# Minibinder variants against molybdopterin synthase catalytic subunit

The target is the molybdopterin synthase catalytic subunit from Pezizomycotina.

Target sequence: MVRELHEHGCHVALTFECLSISDTIDRVRSPKAGAIVLFAGTTRDSFQGKEVKELEYTSYEPLALQTMLNICKATREKYSLTAIAIIHRLGKVPIGEESILITASSPHRQAAWRAGEEALEECKAKVEVWKWEEMADENASSWRANQDAVDPEKVGVSHNDE

Starting binder: MSKKSTKAEKDAHFARVAKRFRRAARRMLRQARAEGAGEEELEDIRQFFIGLFRIAARRLGQAGNVAALEEFKRALRQ

Co-folded model of the target and the binder:
Amino acid sequence: MVRELHEHGCHVALTFECLSISDTIDRVRSPKAGAIVLFAGTTRDSFQGKEVKELEYTSYEPLALQTMLNICKATREKYSLTAIAIIHRLGKVPIGEESILITASSPHRQAAWRAGEEALEECKAKVEVWKWEEMADENASSWRANQDAVDPEKVGVSHNDE
Amino acid sequence: MSKKSTKAEKDAHFARVAKRFRRAARRMLRQARAEGAGEEELEDIRQFFIGLFRIAARRLGQAGNVAALEEFKRALRQ
Repeated sequence: MVRELHEHGCHVALTFECLSISDTIDRVRSPKAGAIVLFAGTTRDSFQGKEVKELEYTSYEPLALQTMLNICKATREKYSLTAIAIIHRLGKVPIGEESILITASSPHRQAAWRAGEEALEECKAKVEVWKWEEMADENASSWRANQDAVDPEKVGVSHNDE
Repeated sequence: MSKKSTKAEKDAHFARVAKRFRRAARRMLRQARAEGAGEEELEDIRQFFIGLFRIAARRLGQAGNVAALEEFKRALRQ
């Protein structure tokens, strides 16, 4: 089963394993890049003021991988990046562990920063990952997907939040 | 604060979850079709969401809600 796609400076993967920041950075490392930026999305201990026990991520992998690749390709071209990678963890992600890594490399630091931020926003809007939030209060547990527009930081469901 | 939900509150919660799930699944089917997916792949996507719906229903105490499951299945073929 294919859980990784790559194409000319773009790398995307879905995995049930813990994410490795160093391995992910190495995917975009290049003698031609003077800057690498990385975003790590981690599980917080709260959602909408309620205690979270863990998150569980699921995805229809072929489509999610293609969407992630499309985001990488568009972002790499727009910002003339050397390389970009998006790795998303599936399954149960305990508090404090990473659910997503986004990394971009560029000759110039500003392009890398802007690309990383834009890729994250594109992932939140488009990538087909859903999460089940296991709360300390059983009555609050549920699937969350684009369910709350009141406070983005308190929305527990997004393609790449938590 | 009350930690126990009535049957009516649980049913309403599940209905909201089911509605959001339906929207997400239809969005994915629409996107896959636009990217050239054939009917075989679209059916694979439908079966993926049907499986996930059954898991959500079970976790929310709605495993016996056959009507909701059938409505969900019907919505994915529209």

Every structure and outcome described here is a computational prediction, not a measurement.

## p.Arg20Asp

Problem: What happens when Arg20, in the binder's first helix, becomes a negatively charged aspartate?

Solution: The variant ranks worse, so the starting design remains the current lead. Arg20 lies near target Arg144, and reversing its charge might seem a way to turn repulsion into attraction. Yet Asp20 finds no lasting partner, perhaps because it is too short to reach one.

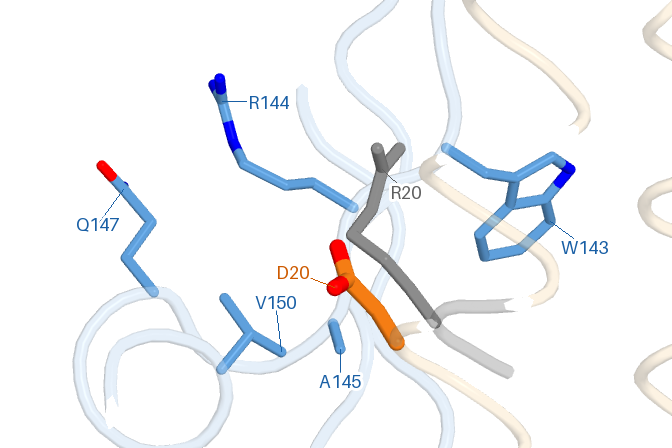
The p.Arg20Asp swap near target Trp143, Arg144 and Gln147, with the old side chain gray, the new one orange and target residues blue. Throughout, dashed lines are the polar contacts of just the one model drawn; the description keeps to bonds found in a majority of the models.

## p.Phe48Pro

Problem: How does the binder fare with proline replacing Phe48 in helix 2?

Solution: Predicted affinity is far lower, and the swap is dropped. Phe48 rests against target Ser59 and Tyr60, whereas the variant cannot be placed reliably on the target. Proline removes the aromatic ring and tends to disrupt helices, so either effect could contribute.

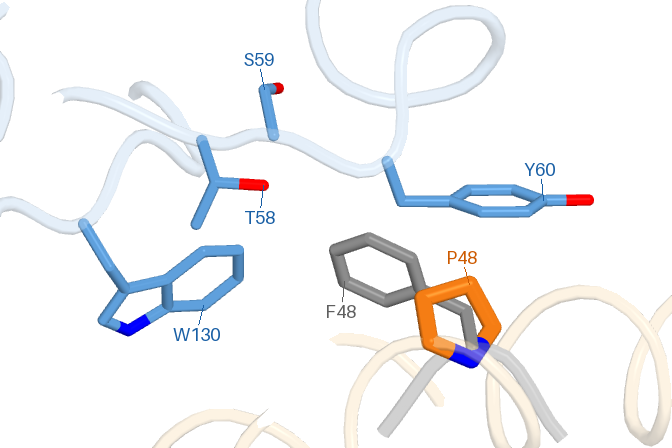
The p.Phe48Pro variant overlaid on the earlier design's pose, beside target Thr58, Ser59, Tyr60 and Trp130.

## p.Met28Trp

Problem: Binder Met28, in helix 1, becomes tryptophan. What is the effect?

Solution: The predicted effect is negative, so methionine stays. Its flexible chain fits among target Tyr60, Leu63, Glu128 and Trp130. With tryptophan the binding arrangement becomes uncertain, suggesting that a rigid double ring is too bulky for this space.

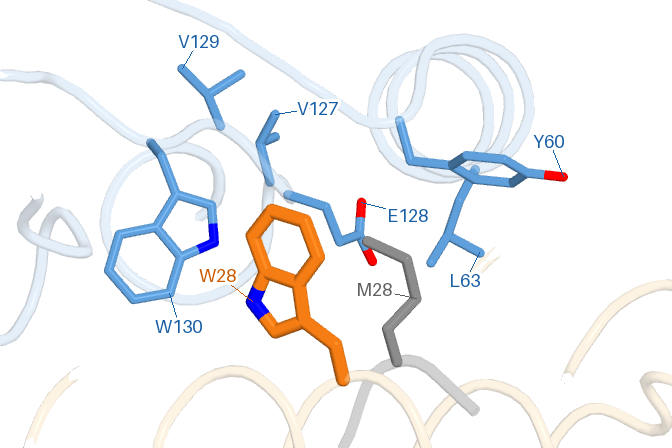
The p.Met28Trp swap among target Tyr60, Leu63, Glu128 and Trp130.

## p.Arg59Val

Problem: What follows from exchanging Arg59, in binder helix 2, for valine?

Solution: The modelled interaction gets much weaker, and the current lead is unchanged. Arg59 forms a salt bridge with target Glu56 and lies against Trp132, while the variant has no dependable placement. Short, uncharged valine cannot form that bridge and probably offers the ring less surface.

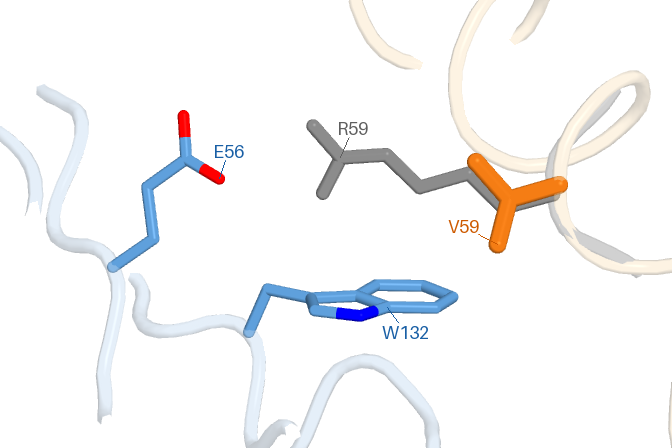
The p.Arg59Val variant overlaid on the earlier design's pose, with target Glu56 and Trp132.

## p.Phe49Leu

Problem: This step replaces Phe49 in binder helix 2 with leucine. How does it rank?

Solution: It ranks far better and becomes the current lead. Both side chains touch target Trp130, but with leucine the binder shifts position. Binder Val17 now meets target Ser142, and binder Glu41 and Asp44 reach target Tyr60, which loses its contact with binder Met28. The smaller hydrophobic side chain may let both helices settle more favorably.

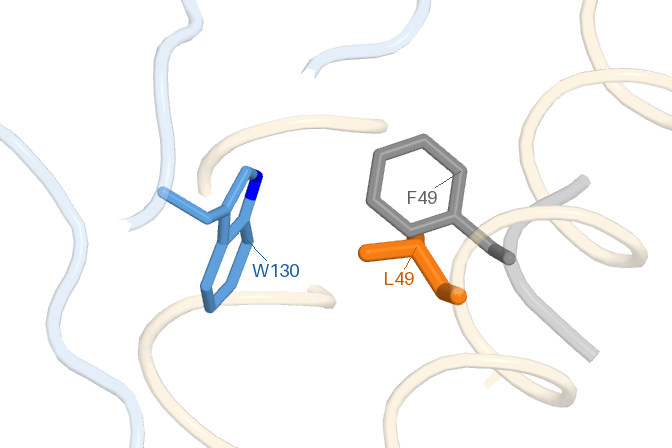
The p.Phe49Leu swap beside target Trp130.

## p.Arg59His

Problem: With Leu49 in place, what does histidine do at binder position 59?

Solution: It is predicted to impair binding severely and is set aside. His59 still touches target Trp132, but the salt bridge to Glu56 disappears. Binder Phe48 also loses target Trp130, and target Trp143 loses a backbone hydrogen bond with binder Leu52 and contact with Ile55. Although binder Met28 regains target Tyr60, the shorter, mostly neutral histidine appears to loosen helix 2's hold.

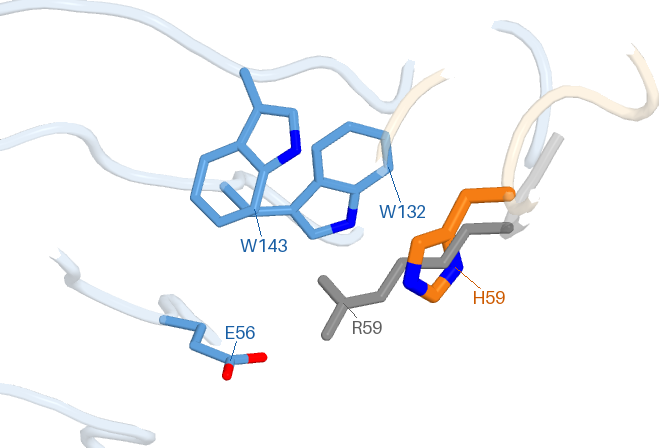
The p.Arg59His swap with target Glu56, Trp132 and Trp143.

## p.Lys19Ser

Problem: What comes of shortening Lys19, in binder helix 1, to serine?

Solution: Predicted affinity is about the same, and the current lead keeps lysine. Neither residue makes lasting contact with the target, which probably explains why length and charge matter little here.

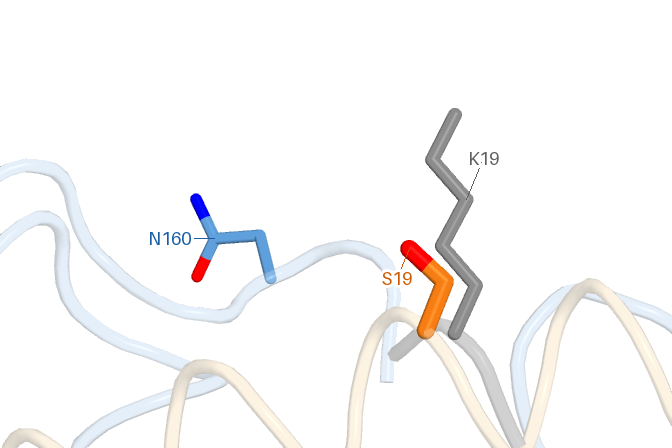
The p.Lys19Ser swap shown with target Asn160.

## p.Leu52Val

Problem: How does valine compare with Leu52 in the binder's second helix?

Solution: Valine ranks worse, so leucine stays. Leu52 nestles against target Thr58, Trp130 and Trp143, with a backbone hydrogen bond to Trp143. Val52 loses Trp130 and that bond. The binder shifts, restoring its Met28 contact with target Tyr60 but separating its Val17 and Ile55 from target Ser142 and Trp143, respectively. Leucine's extra reach seems to matter.

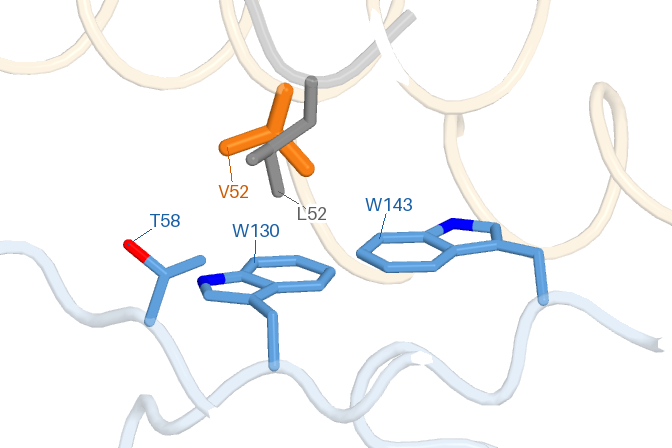
The p.Leu52Val swap among target Thr58, Trp130 and Trp143.

## p.Ile45Asn

Problem: Ile45 in binder helix 2 becomes polar asparagine. What is predicted?

Solution: The modelled interaction gets far weaker, and the swap is discarded. Either residue touches target Tyr60, but an amide is probably a poorer partner for the ring than a hydrocarbon. Binder Phe48 and Ile55 also part from target Trp130 and Trp143, respectively. A new salt bridge from binder Arg23 to target Glu153 and a hydrogen bond from binder Gln31 to target Glu128 evidently do not compensate.

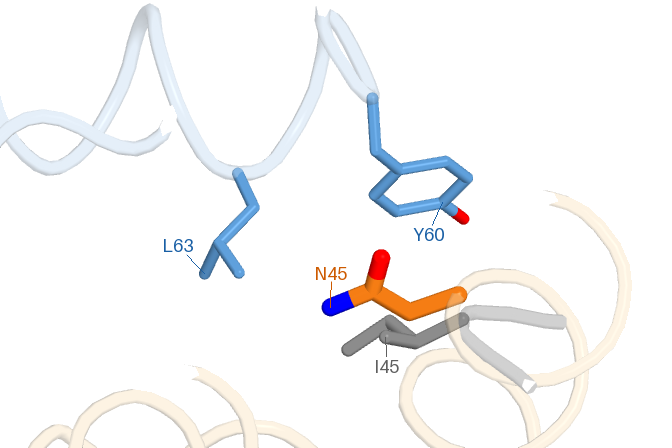
The p.Ile45Asn swap near target Tyr60 and Leu63.

## p.Glu9Asn

Problem: What if Glu9, early in binder helix 1, becomes asparagine?

Solution: The predicted effect is neutral, and glutamate is retained. Glu9 only grazes target Asn139, and Asn9 has no consistent partner, so there seems to be little to lose.

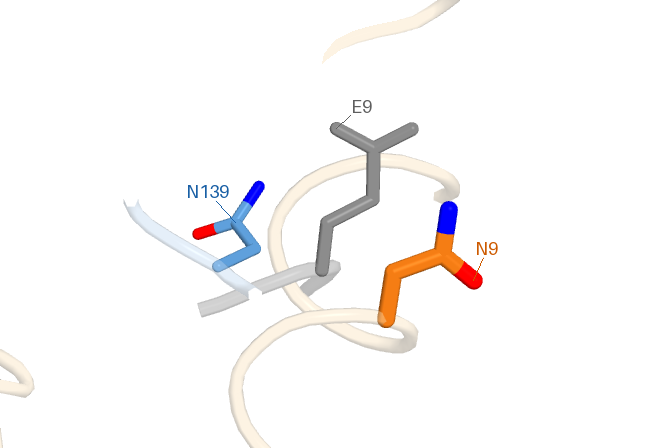
The p.Glu9Asn swap beside target Asn139.

## p.Phe48Leu

Problem: How does the binder respond to leucine in place of Phe48 in helix 2?

Solution: The variant ranks far worse and is dropped. In the current lead, Phe48 spans target Thr58, Ser59, Tyr60 and Trp130; with leucine, no reliable arrangement emerges. Since leucine suits helices well, this result and the proline step together point to a need for the broad aromatic ring.

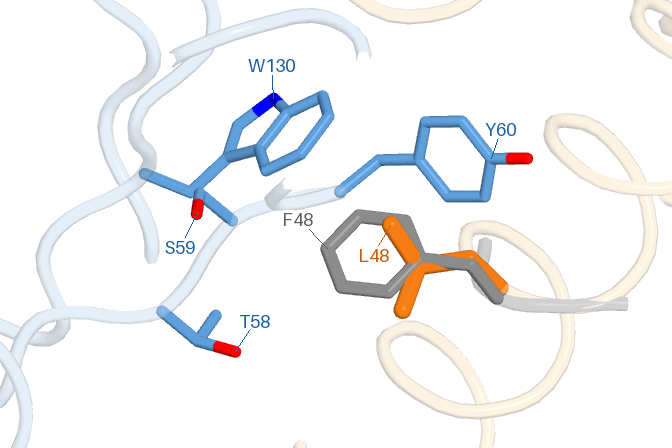
The p.Phe48Leu swap with target Thr58, Ser59, Tyr60 and Trp130.

## p.Phe21Met

Problem: Phe21 in binder helix 1 gives way to methionine. What is the result?

Solution: Predicted affinity is higher, making this variant the current lead. Both residues lie against target Trp130 and Trp143, so the contacts alone do not explain the gain. Flexible methionine may adapt to these rings more easily than phenylalanine does.

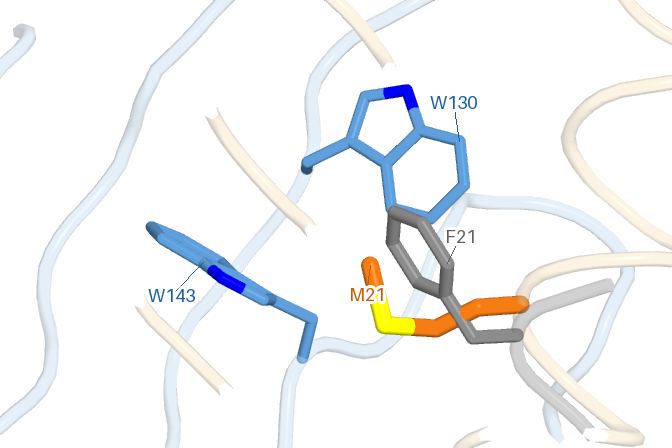
The p.Phe21Met swap beside target Trp130 and Trp143.

## p.Arg59Met

Problem: What happens when methionine replaces Arg59 in binder helix 2?

Solution: The predicted effect is strongly negative, so arginine stays. Met59 preserves contact with target Trp132, and binder Ala25 gains contact with target Trp130, but the salt bridge to target Glu56 is gone. A long side chain is apparently insufficient here without the positive charge.

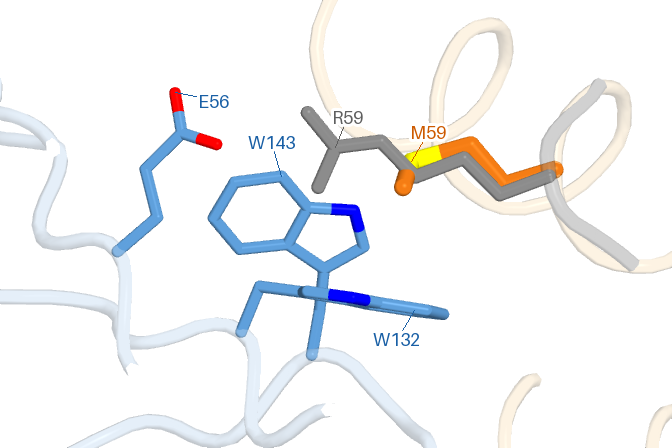
The p.Arg59Met swap with target Glu56, Trp132 and Trp143.

## p.Glu35Met

Problem: This step turns Glu35, in binder helix 1, into methionine. How does it fare?

Solution: The modelled interaction gets stronger, and Met35 joins Leu49 and Met21 in the current lead. Glu35 sits near the similarly charged target Glu128, whereas Met35 lies along a target helix at Leu63, Gln66 and Thr67. Binder Gln31 also comes to rest against Glu128. Relief of repulsion and added nonpolar contact may both help, and this swap cannot separate them.

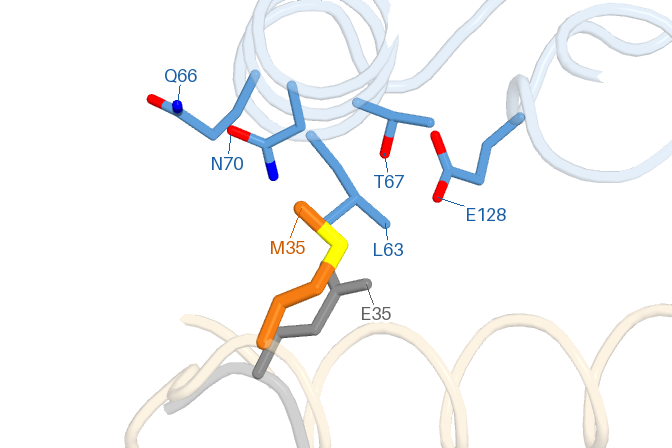
The p.Glu35Met swap near target Leu63, Gln66, Thr67 and Glu128.

## p.His13Ser

Problem: What is the effect of serine in place of His13 in binder helix 1?

Solution: The ranking hardly moves, and histidine is kept. His13 hydrogen-bonds to the target backbone at Asn139 and Ser141 and leans on Asn139 and Ala140. Ser13 merely brushes Asn139, and binder Gln31 stops resting on target Glu128. The bonds to this loop may add little, perhaps because water can replace them.

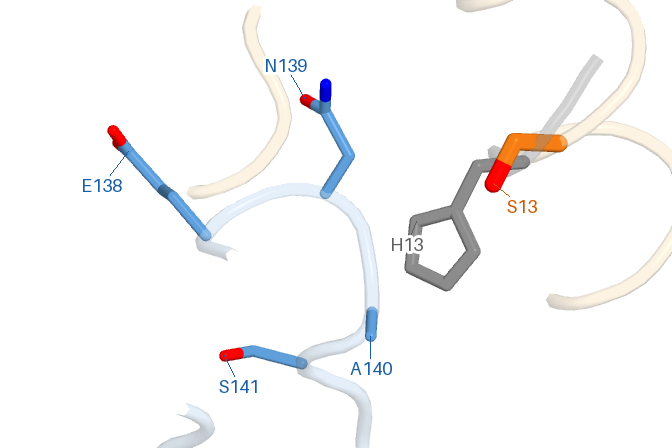
The p.His13Ser swap beside target Glu138, Asn139, Ala140 and Ser141.

## p.Arg59His alongside Met21 and Met35

Problem: How does histidine at binder position 59 perform now that the current lead includes Met21 and Met35?

Solution: Predicted affinity is lower, though less sharply than before, and Arg59 remains. Histidine again keeps target Trp132 and loses the bridge to Glu56, while binder Gln31 no longer leans on target Glu128. The other helix 2 contacts survive this time, which may soften the penalty.

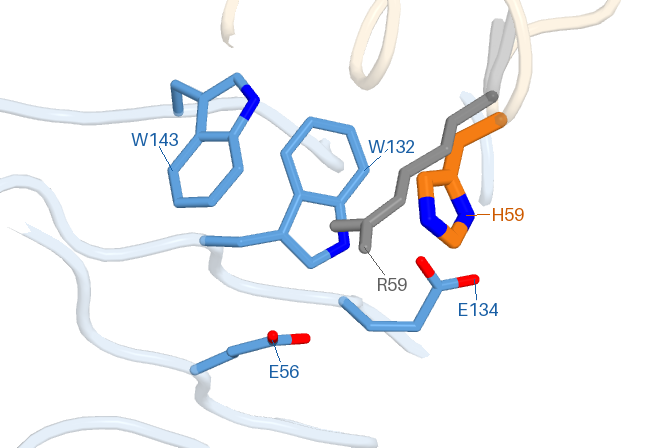
The p.Arg59His swap with target Glu56, Trp132, Glu134 and Trp143.

## p.Arg27His

Problem: Arg27 in binder helix 1 becomes histidine. What follows?

Solution: The modelled interaction is essentially unchanged, and the swap is not adopted. Arg27 donates a hydrogen bond to the backbone of target Gln147, while His27 makes no persistent contact. That bond appears dispensable.

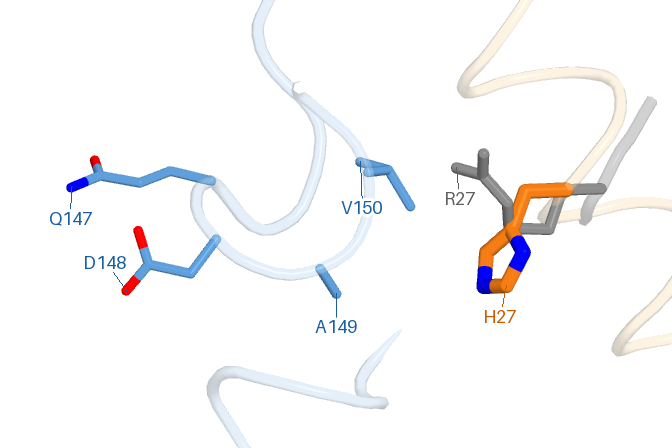
The p.Arg27His swap near target Gln147, Asp148, Ala149 and Val150.

## p.Arg23Thr

Problem: How does threonine compare with Arg23 in binder helix 1?

Solution: The two rank about equally, so the current lead stands. Neither residue engages the target steadily. Binder Ala25 and Arg27 pick up contacts with target Trp130 and Ala149, respectively, while binder Gln31 loses its packing against target Glu128. These changes seem either minor or offsetting.

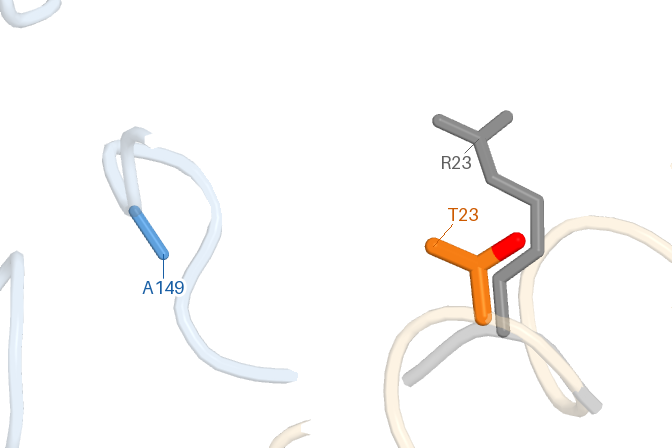
The p.Arg23Thr swap shown with target Ala149.

## p.Arg27Gln

Problem: What does glutamine do in place of the binder's Arg27?

Solution: Predicted affinity stays about level, and arginine is retained. Gln27 rests against target Gln147 instead of bonding to its backbone, and binder Gln31 ceases to lean on target Glu128. Together with the histidine result, this suggests a tolerant position.

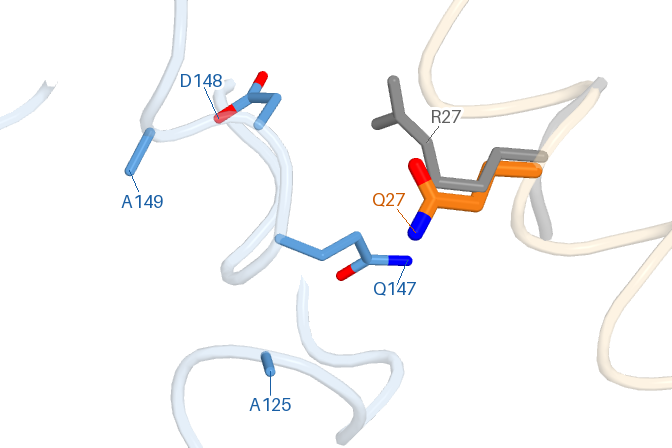
The p.Arg27Gln swap near target Ala125, Gln147, Asp148 and Ala149.

## The design with p.Phe21Met, p.Glu35Met and p.Phe49Leu

The best design overall carries these three swaps. It ranks far better than the start, and its interface is predicted with confidence.

Final binder: MSKKSTKAEKDAHFARVAKRMRRAARRMLRQARAMGAGEEELEDIRQFLIGLFRIAARRLGQAGNVAALEEFKRALRQ

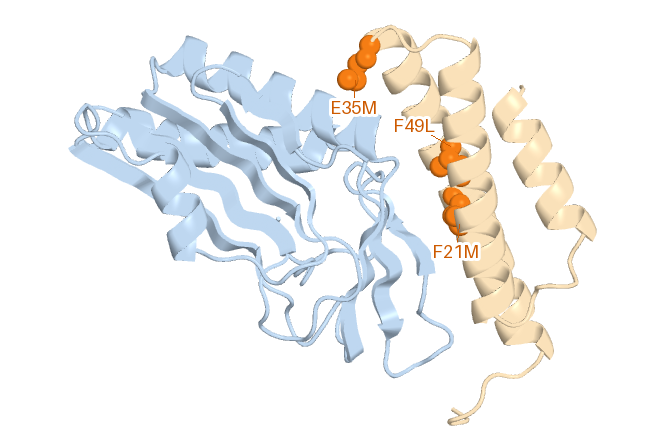
The whole final complex, with the target pale blue, the binder pale orange and side chains that differ from the start as orange spheres.

## What this target wants from a binder

The predictions favor well-fitted hydrophobic side chains over target Tyr60, Trp130 and Trp143. On the binder, that means an aromatic ring at 48, nonpolar isoleucine at 45 and leucine's reach at 52. Leu49 and Met21 are both preferred to phenylalanine, and Met28 to tryptophan, so extra bulk is no general advantage.

Around this core, the models favor binder Arg59, which pairs with target Glu56 while lying against Trp132, and uncharged binder Met35 against the target helix at Leu63. Binder positions 9, 13, 19, 23 and 27 tolerate the swaps tried.

The predictions argue against proline or leucine at binder position 48, a shorter side chain at 52, a polar one at 45, acidic residues at 20 or 35, and giving up the positive charge at 59.